User: The target is a bacterial DUF6922 domain-containing protein: MTLEKFVKTRQFLFWSVDPEKLHLLNPEAVVETILNYGDWDDVQTLIKILGIKRVAKIFQKQISNWRTNYDEKIIYYFKRYFNKYA

The starting binder is a nanobody: EVQLVESGGGVVQPGGSLRLSCAASGFTGFTIFMAWYRQAAGIERELIASIDSLGIIDYVDSVKGRFTISRDNSENTMYLQMNSLRAEDTGLYYCARSVLGRGLRTYWGQGTLVTVSS

Co-folded model of the target and the binder:
């Protein structure tokens, strides 16, 4: 499954994005949305599409910012998750 | 219907022990954290112990070495073994479960009262 098809089948998670522009979403935006708002199957599917090392790298960069769009429990959990498996 | 039901609270003397249980039912999403919180009168709930889906356990400093969080293999029941209880441990103890299911949601039990009196 491609990242474009993945996003299209889950467009309800991308409520701030014009449906006609979903195919233009970069991987960074998709990772942020899925780790915050996806269920476990969504997270695992994203990891299969992008690879766990790429998802971890994107996530680590996003949480290093002065401000982040991640819930603190999400940050805490996925830091430890990627430390173990990435 | 999602339910968390705490039990095991009671009155003990300082230095005593209690074991709290939290029975969960009706959960369908992926649980990433199970936790115990406590609330003394007039203050906000305090996270005191947690266990995540990776098996990583954390405690607040005031309970380290005295309290032990655990869960059964089914993850339907979580426990808090409380040893060497002190007066400051008095409070209402809540179990909580944080679940990924189209966003992060935290579910709470009703609480069980622990009173440590001299």

Where do they meet?

Expert: The site is mostly helical. With each chain numbered sequentially, not by an antibody scheme, binder F30 in CDR1 and L100 in CDR3 lie against target W40. Binder I32 and F33, together with CDR2, cover a target face formed by K73, Y76, Y77, R80, Y81 and Y85. CDR3 also reaches target F12, Y37, K73 and I74. All structures and binding effects here are computed predictions, not experimental measurements.

User: Call the best design so far the parent. How does a candidate with L100Y compare with it?

Expert: Predicted binding is about the same, so the parent stays. Leucine touches only target W40, whereas tyrosine also meets L35, D39, V43 and F78 and hydrogen-bonds to the backbone of I34 and L35. Binder R102 gains backbone bonds to target Y37 and G38, but binder G103 loses its bond to Y37 and binder F33 leaves target K73. The gains and losses may cancel.

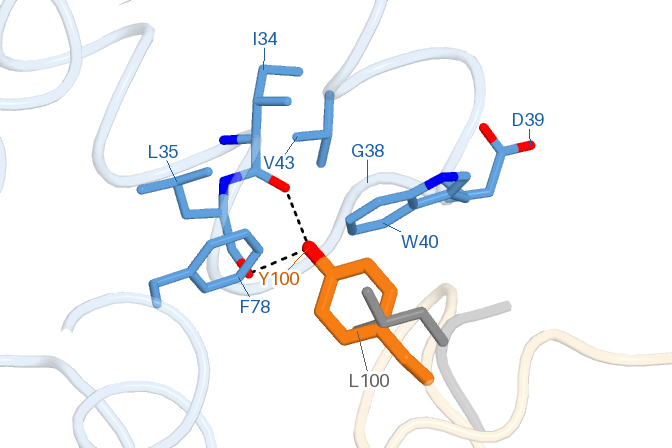
L100Y, with the old side chain gray, the new one orange, and target residues including L35, W40 and F78 blue. Here and below, any dashes link polar atoms that lie close in one sampled model; the text goes by what most predictions agree on, which may be fewer bonds.

User: What about T106E?

Expert: Predicted affinity rises, and this candidate becomes the parent. The CDR3 threonine hydrogen-bonds to target K73; glutamate lies along that lysine and forms a salt bridge with it. A longer side chain of complementary charge probably explains the gain, though binder R102 also adds a backbone bond to target Y37.

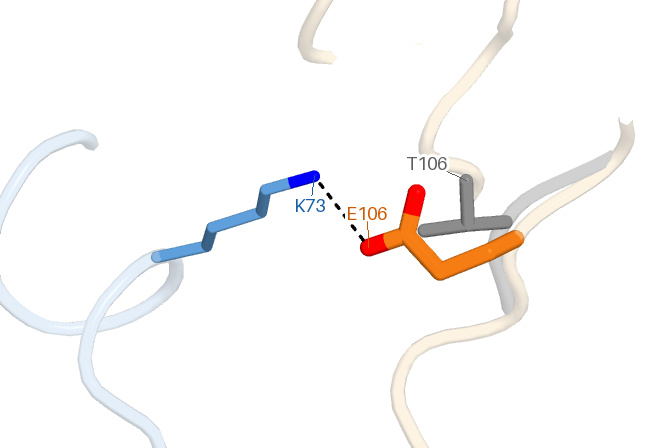
T106E beside target K73.

User: How does S53A + R105D fare?

Expert: It is inferior by the score and is dropped. In CDR2, alanine still touches target Y77 but lacks the hydroxyl with which serine bonds to it. Binder position 105 has no stable target contact with either residue. Binder F30 picks up target Y77, while binder R102 loses its backbone bond to target Y37. The missing hydroxyl could matter, but so could the charge reversal, and this pair cannot separate them.

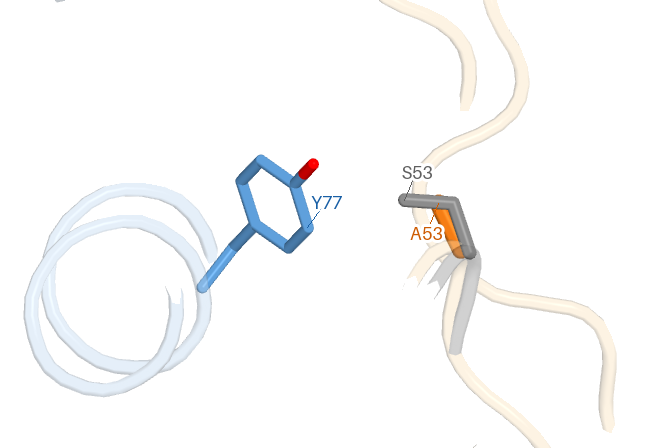
S53A beside target Y77.

User: What does D58Y do?

Expert: This candidate is predicted to bind worse. The parent's CDR2 aspartate hydrogen-bonds to target Y76, while tyrosine finds no lasting partner. The ring seems to give up a useful polar contact for nothing in return, and binder D58 stays.

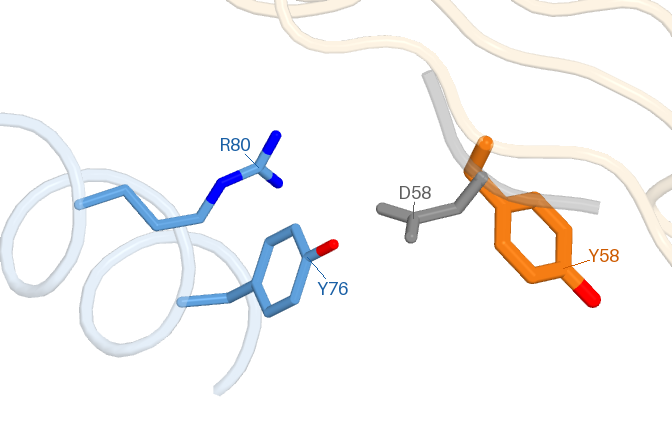
D58Y with target Y76 and R80.

User: And D58N at the same position?

Expert: Predicted binding is weaker here too, so aspartate is kept. Asparagine is similar in size and preserves the hydrogen bond to target Y76, so that bond alone is not enough. Both replacements remove a negative charge, which may matter near target R80, the aspartate's salt-bridge partner in the starting design.

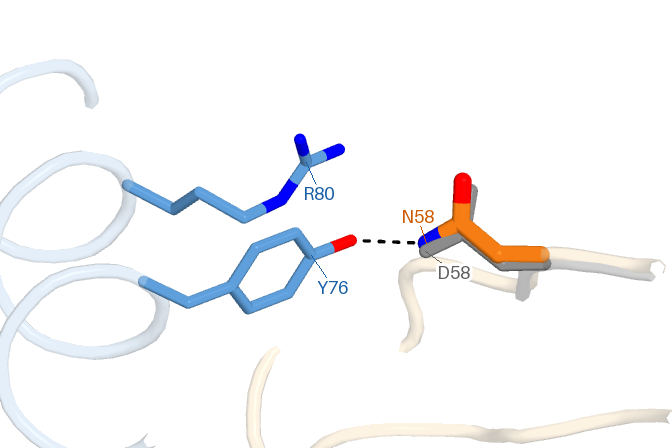
D58N with target Y76 and R80.

User: What happens with L54D + S98D?

Expert: Predicted affinity falls, and neither change is kept. Binder L54 in CDR2 rests against target Y77, R80, Y81 and Y85; aspartate retains only Y85, to which it hydrogen-bonds. In CDR3, D98 replaces serine's hydrogen bond to target K73 with a salt bridge, but binder E106 stops lying along that lysine. Putting a short, charged group on an aromatic patch is a plausible cost, although neither change is tested alone.

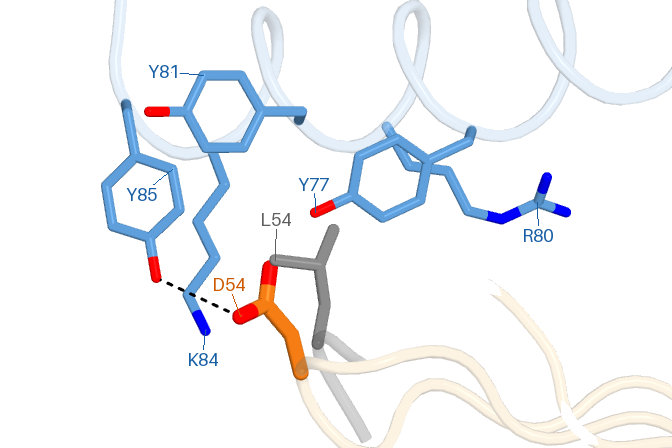
L54D among target Y77, R80, Y81, K84 and Y85.

User: How about F30P?

Expert: It is predicted to bind far worse and is rejected. Phenylalanine rests on target W40 in the parent, but the proline candidate cannot be placed reliably on the target, so its contacts are unknown. Proline removes the aromatic ring and restricts the backbone, which might also distort CDR1.

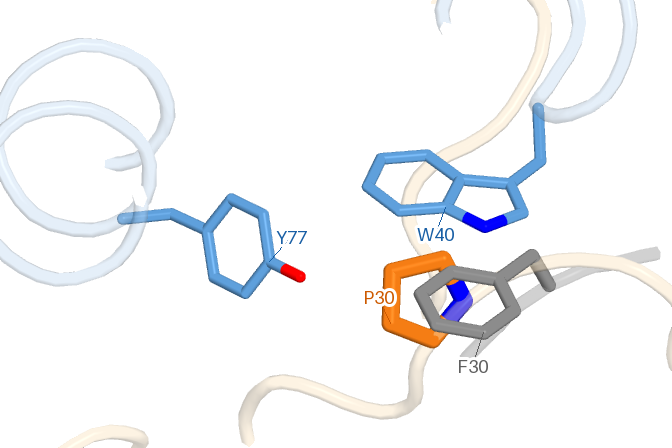
F30P with target W40 and Y77.

User: And F30G?

Expert: Predicted binding is weaker, so phenylalanine stays. Glycine only grazes target W40. Binder L100 gains target F78, but binder R102 loses its backbone bond to target Y37, and binder E106 its packing against target K73. Together, the two replacements suggest that a ring against the tryptophan is valuable, with proline carrying an extra backbone penalty.

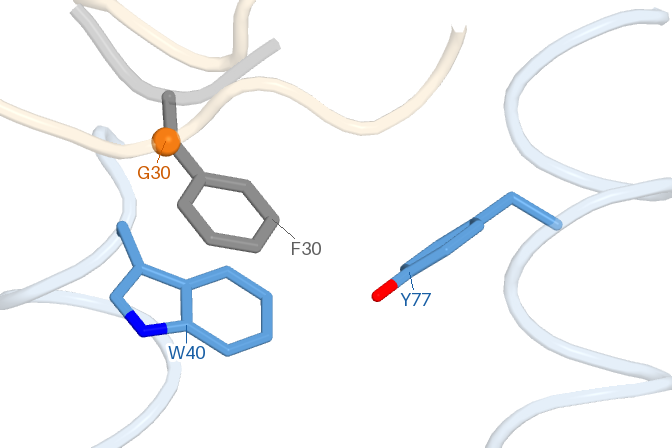
F30G with target W40 and Y77.

User: What does L54P give?

Expert: Predicted affinity falls sharply, and the parent stands. Proline keeps leucine's contacts with target Y77, Y81 and Y85, and trades R80 for K84, to which its backbone hydrogen-bonds. Elsewhere, binder F33 leaves target Y77, and binder S98 and R102 lose their bonds to target K73 and Y37, respectively. Losses in the other loops suggest that proline alters how the whole binder sits.

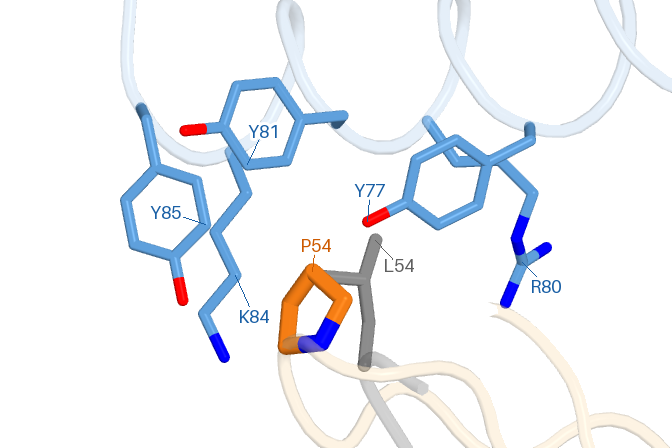
L54P among target Y77, R80, Y81, K84 and Y85.

User: How does D52I compare?

Expert: It is superior by the score and becomes the parent, carrying T106E with it. This CDR2 aspartate forms a salt bridge with target R80 in the starting design, but after T106E it only brushes Y77 and R80. Isoleucine fits against target Y76, Y77 and R80, probably because a nonpolar side chain suits the rings and the arginine's hydrocarbon stem. Binder G101 also gains a backbone bond to target G38, while binder F33 loses target Y77 and binder S98 its bond to target K73.

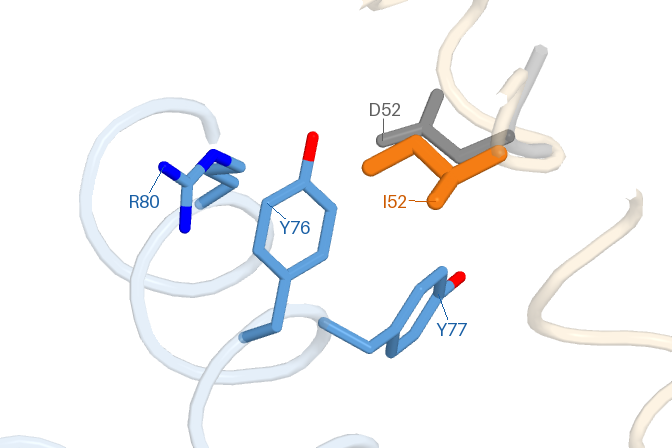
D52I with target Y76, Y77 and R80.

User: What about L54F + L100F?

Expert: Predicted binding is stronger, and both changes pass into the new parent. Binder F54 keeps target Y77, R80, Y81 and Y85 and adds K84. Binder L100 touches target D39 and W40, and F100 extends this to L35, V43, I74 and F78. Binder S53 settles against target Y77, binder S98 regains target K73, and backbone bonding shifts from binder G101 and G103 to R102. The larger rings plausibly fill both patches more fully, but neither can take the credit alone.

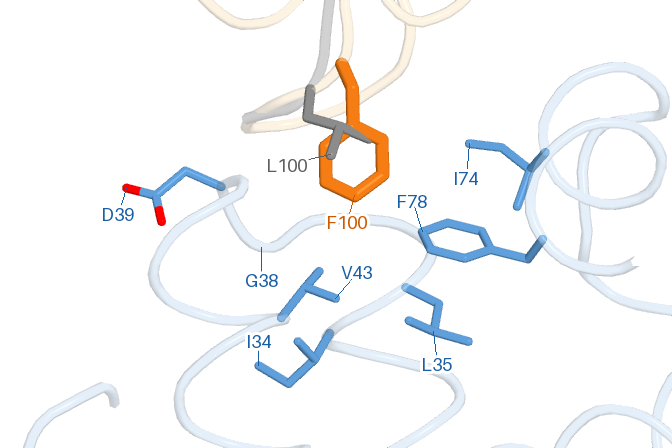
L100F among target residues including L35, V43, I74 and F78.

User: What is the result of F100R + G101S?

Expert: The candidate is far inferior by the score and is discarded. Arginine hydrogen-bonds to the backbone of target I34, L35 and G38 but gives up all of phenylalanine's packing. Binder G101 hardly reaches target G38 and D39, and serine makes no consistent contact. Binder R102 loses its backbone bonds to target Y37 and G38, while binder G103 regains one to Y37. A charge in a largely nonpolar pocket, the loss of glycine's flexibility, or both could be responsible.

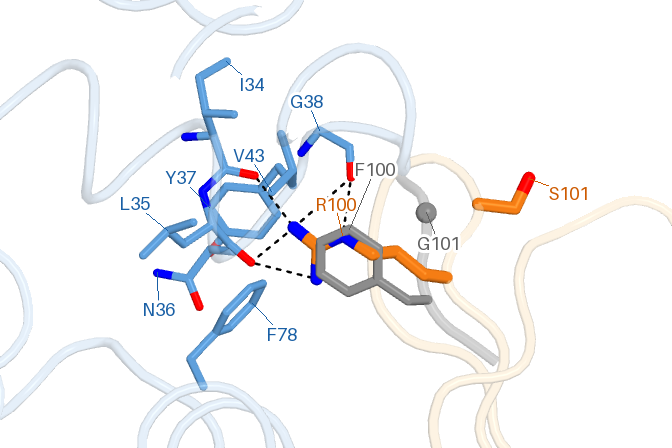
F100R + G101S with target residues including I34, L35, G38 and F78.

User: How does I32W fare?

Expert: Predicted binding is much weaker, so isoleucine stays. In the parent it sits against target Y77, and tryptophan touches both Y77 and K73. Although binder F100 gains target Y77, binder F33 loses target K73 and Y76, and binder S53 no longer presses against Y77. The bulky ring appears to crowd its neighbors out of position.

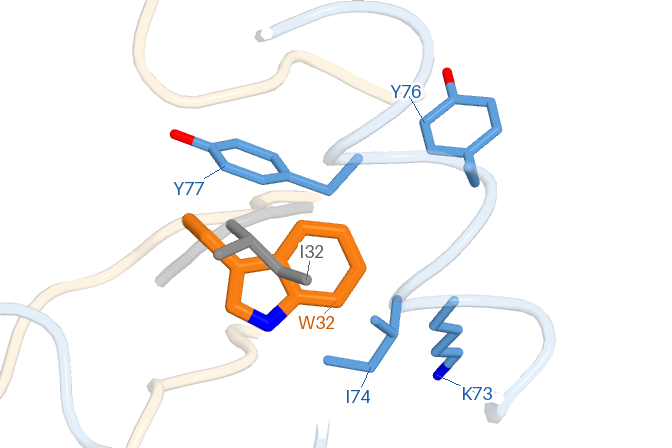
I32W with target K73, I74, Y76 and Y77.

User: And I52Q?

Expert: Predicted affinity falls steeply, and the change is not kept. Glutamine touches and hydrogen-bonds to target Y76, but loses isoleucine's contacts with Y77 and R80. As with aspartate here, a polar group seems a poor substitute for nonpolar packing across this surface.

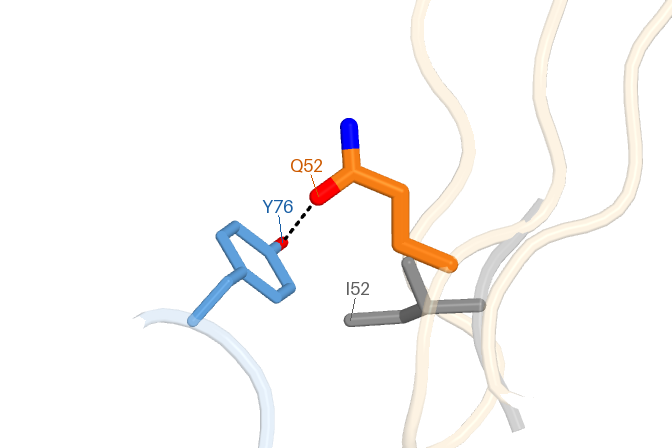
I52Q beside target Y76, with the old binder laid onto the new pose.

User: What does F54I do?

Expert: It is predicted to bind about as well as the parent, which keeps F54. Isoleucine loses target Y77 but holds R80, Y81, K84 and Y85, and its backbone bonds to K84. This position apparently needs hydrophobic bulk more than an aromatic ring in particular.

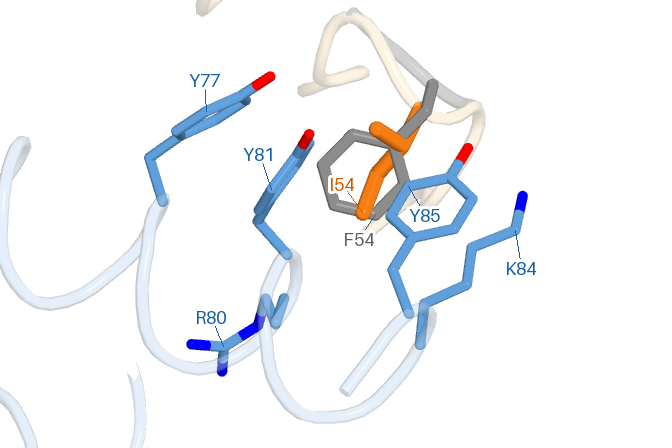
F54I among target Y77, R80, Y81, K84 and Y85.

User: How about F100I?

Expert: Predicted affinity is essentially unchanged, and F100 stays. Of phenylalanine's target partners, isoleucine retains only W40, and binder L104 also loses target I74. Binder G101 and G103 gain backbone bonds to target G38 and Y37, respectively, as binder R102 loses its bond to G38. That rearrangement may compensate, but the contacts do not really explain why so much packing is dispensable.

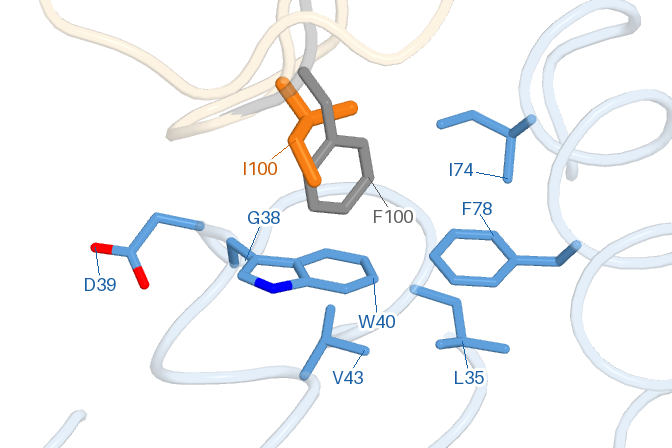
F100I among target residues including L35, W40, I74 and F78.

User: What happens with I32V?

Expert: It is predicted to bind far worse, so the parent is retained. Valine is one carbon smaller and still touches target Y77, and the only contact lost is the hydrogen bond from binder S98 to target K73. That hardly accounts for so large an effect, since D52I loses the same bond. Taken with I32W, the result suggests a narrow size requirement.

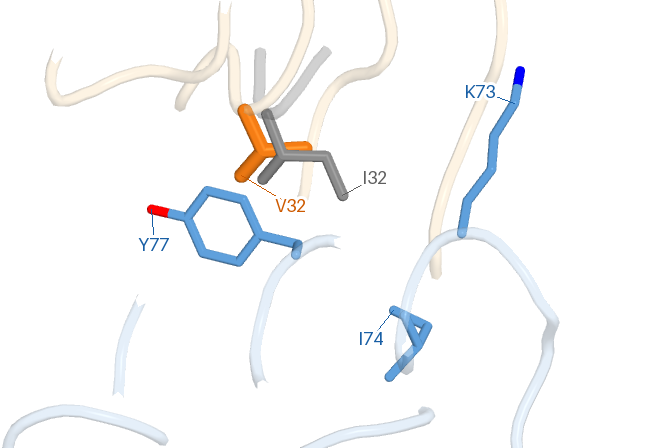
I32V with target K73, I74 and Y77.

User: Which design ranks highest overall?

Expert: The one carrying D52I + L54F + L100F + T106E, which is predicted to bind far better than the start and has a confidently modelled interface. Its sequence is: EVQLVESGGGVVQPGGSLRLSCAASGFTGFTIFMAWYRQAAGIERELIASIISFGIIDYVDSVKGRFTISRDNSENTMYLQMNSLRAEDTGLYYCARSVFGRGLREYWGQGTLVTVSS

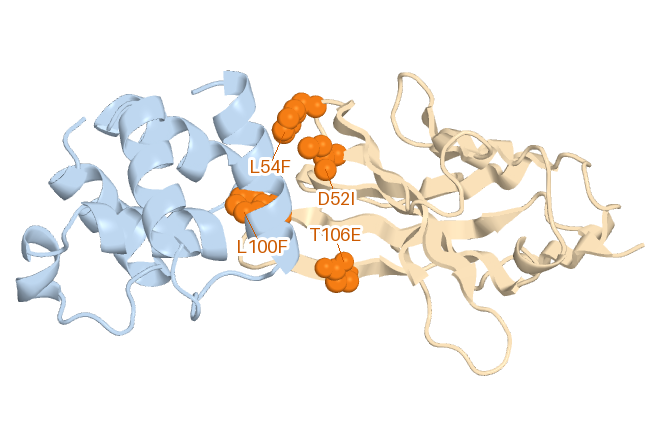
The whole final complex, with the target pale blue, the binder pale orange, and side chains that differ from the start as orange spheres.

User: What does this target want from a binder?

Expert: The predictions favor nonpolar cover for the target's tyrosine-rich face, from Y76 to Y85. On the binder, that means isoleucine at 32 and 52 and a substantial hydrophobic residue at 54, where phenylalanine and isoleucine rank alike. Around target W40, they favor phenylalanine at binder position 30 and a nonpolar or aromatic residue at 100, though more contacts there do not necessarily raise predicted affinity.

Acidic residues are favored near the target's positive charges: binder E106 by target K73, and binder D58 by target R80 and Y76. The best design also keeps binder S53 bonded to target Y77 and the CDR3 backbone paired with target Y37 and G38, although no candidate isolates those contributions.

The predictions argue against proline at binder positions 30 and 54, glycine at 30, a larger or smaller side chain at 32, a polar one at 52, and loss of the charge at 58. Charged residues at 54 and 100 also look unfavorable, with the caution that both appear only in paired changes.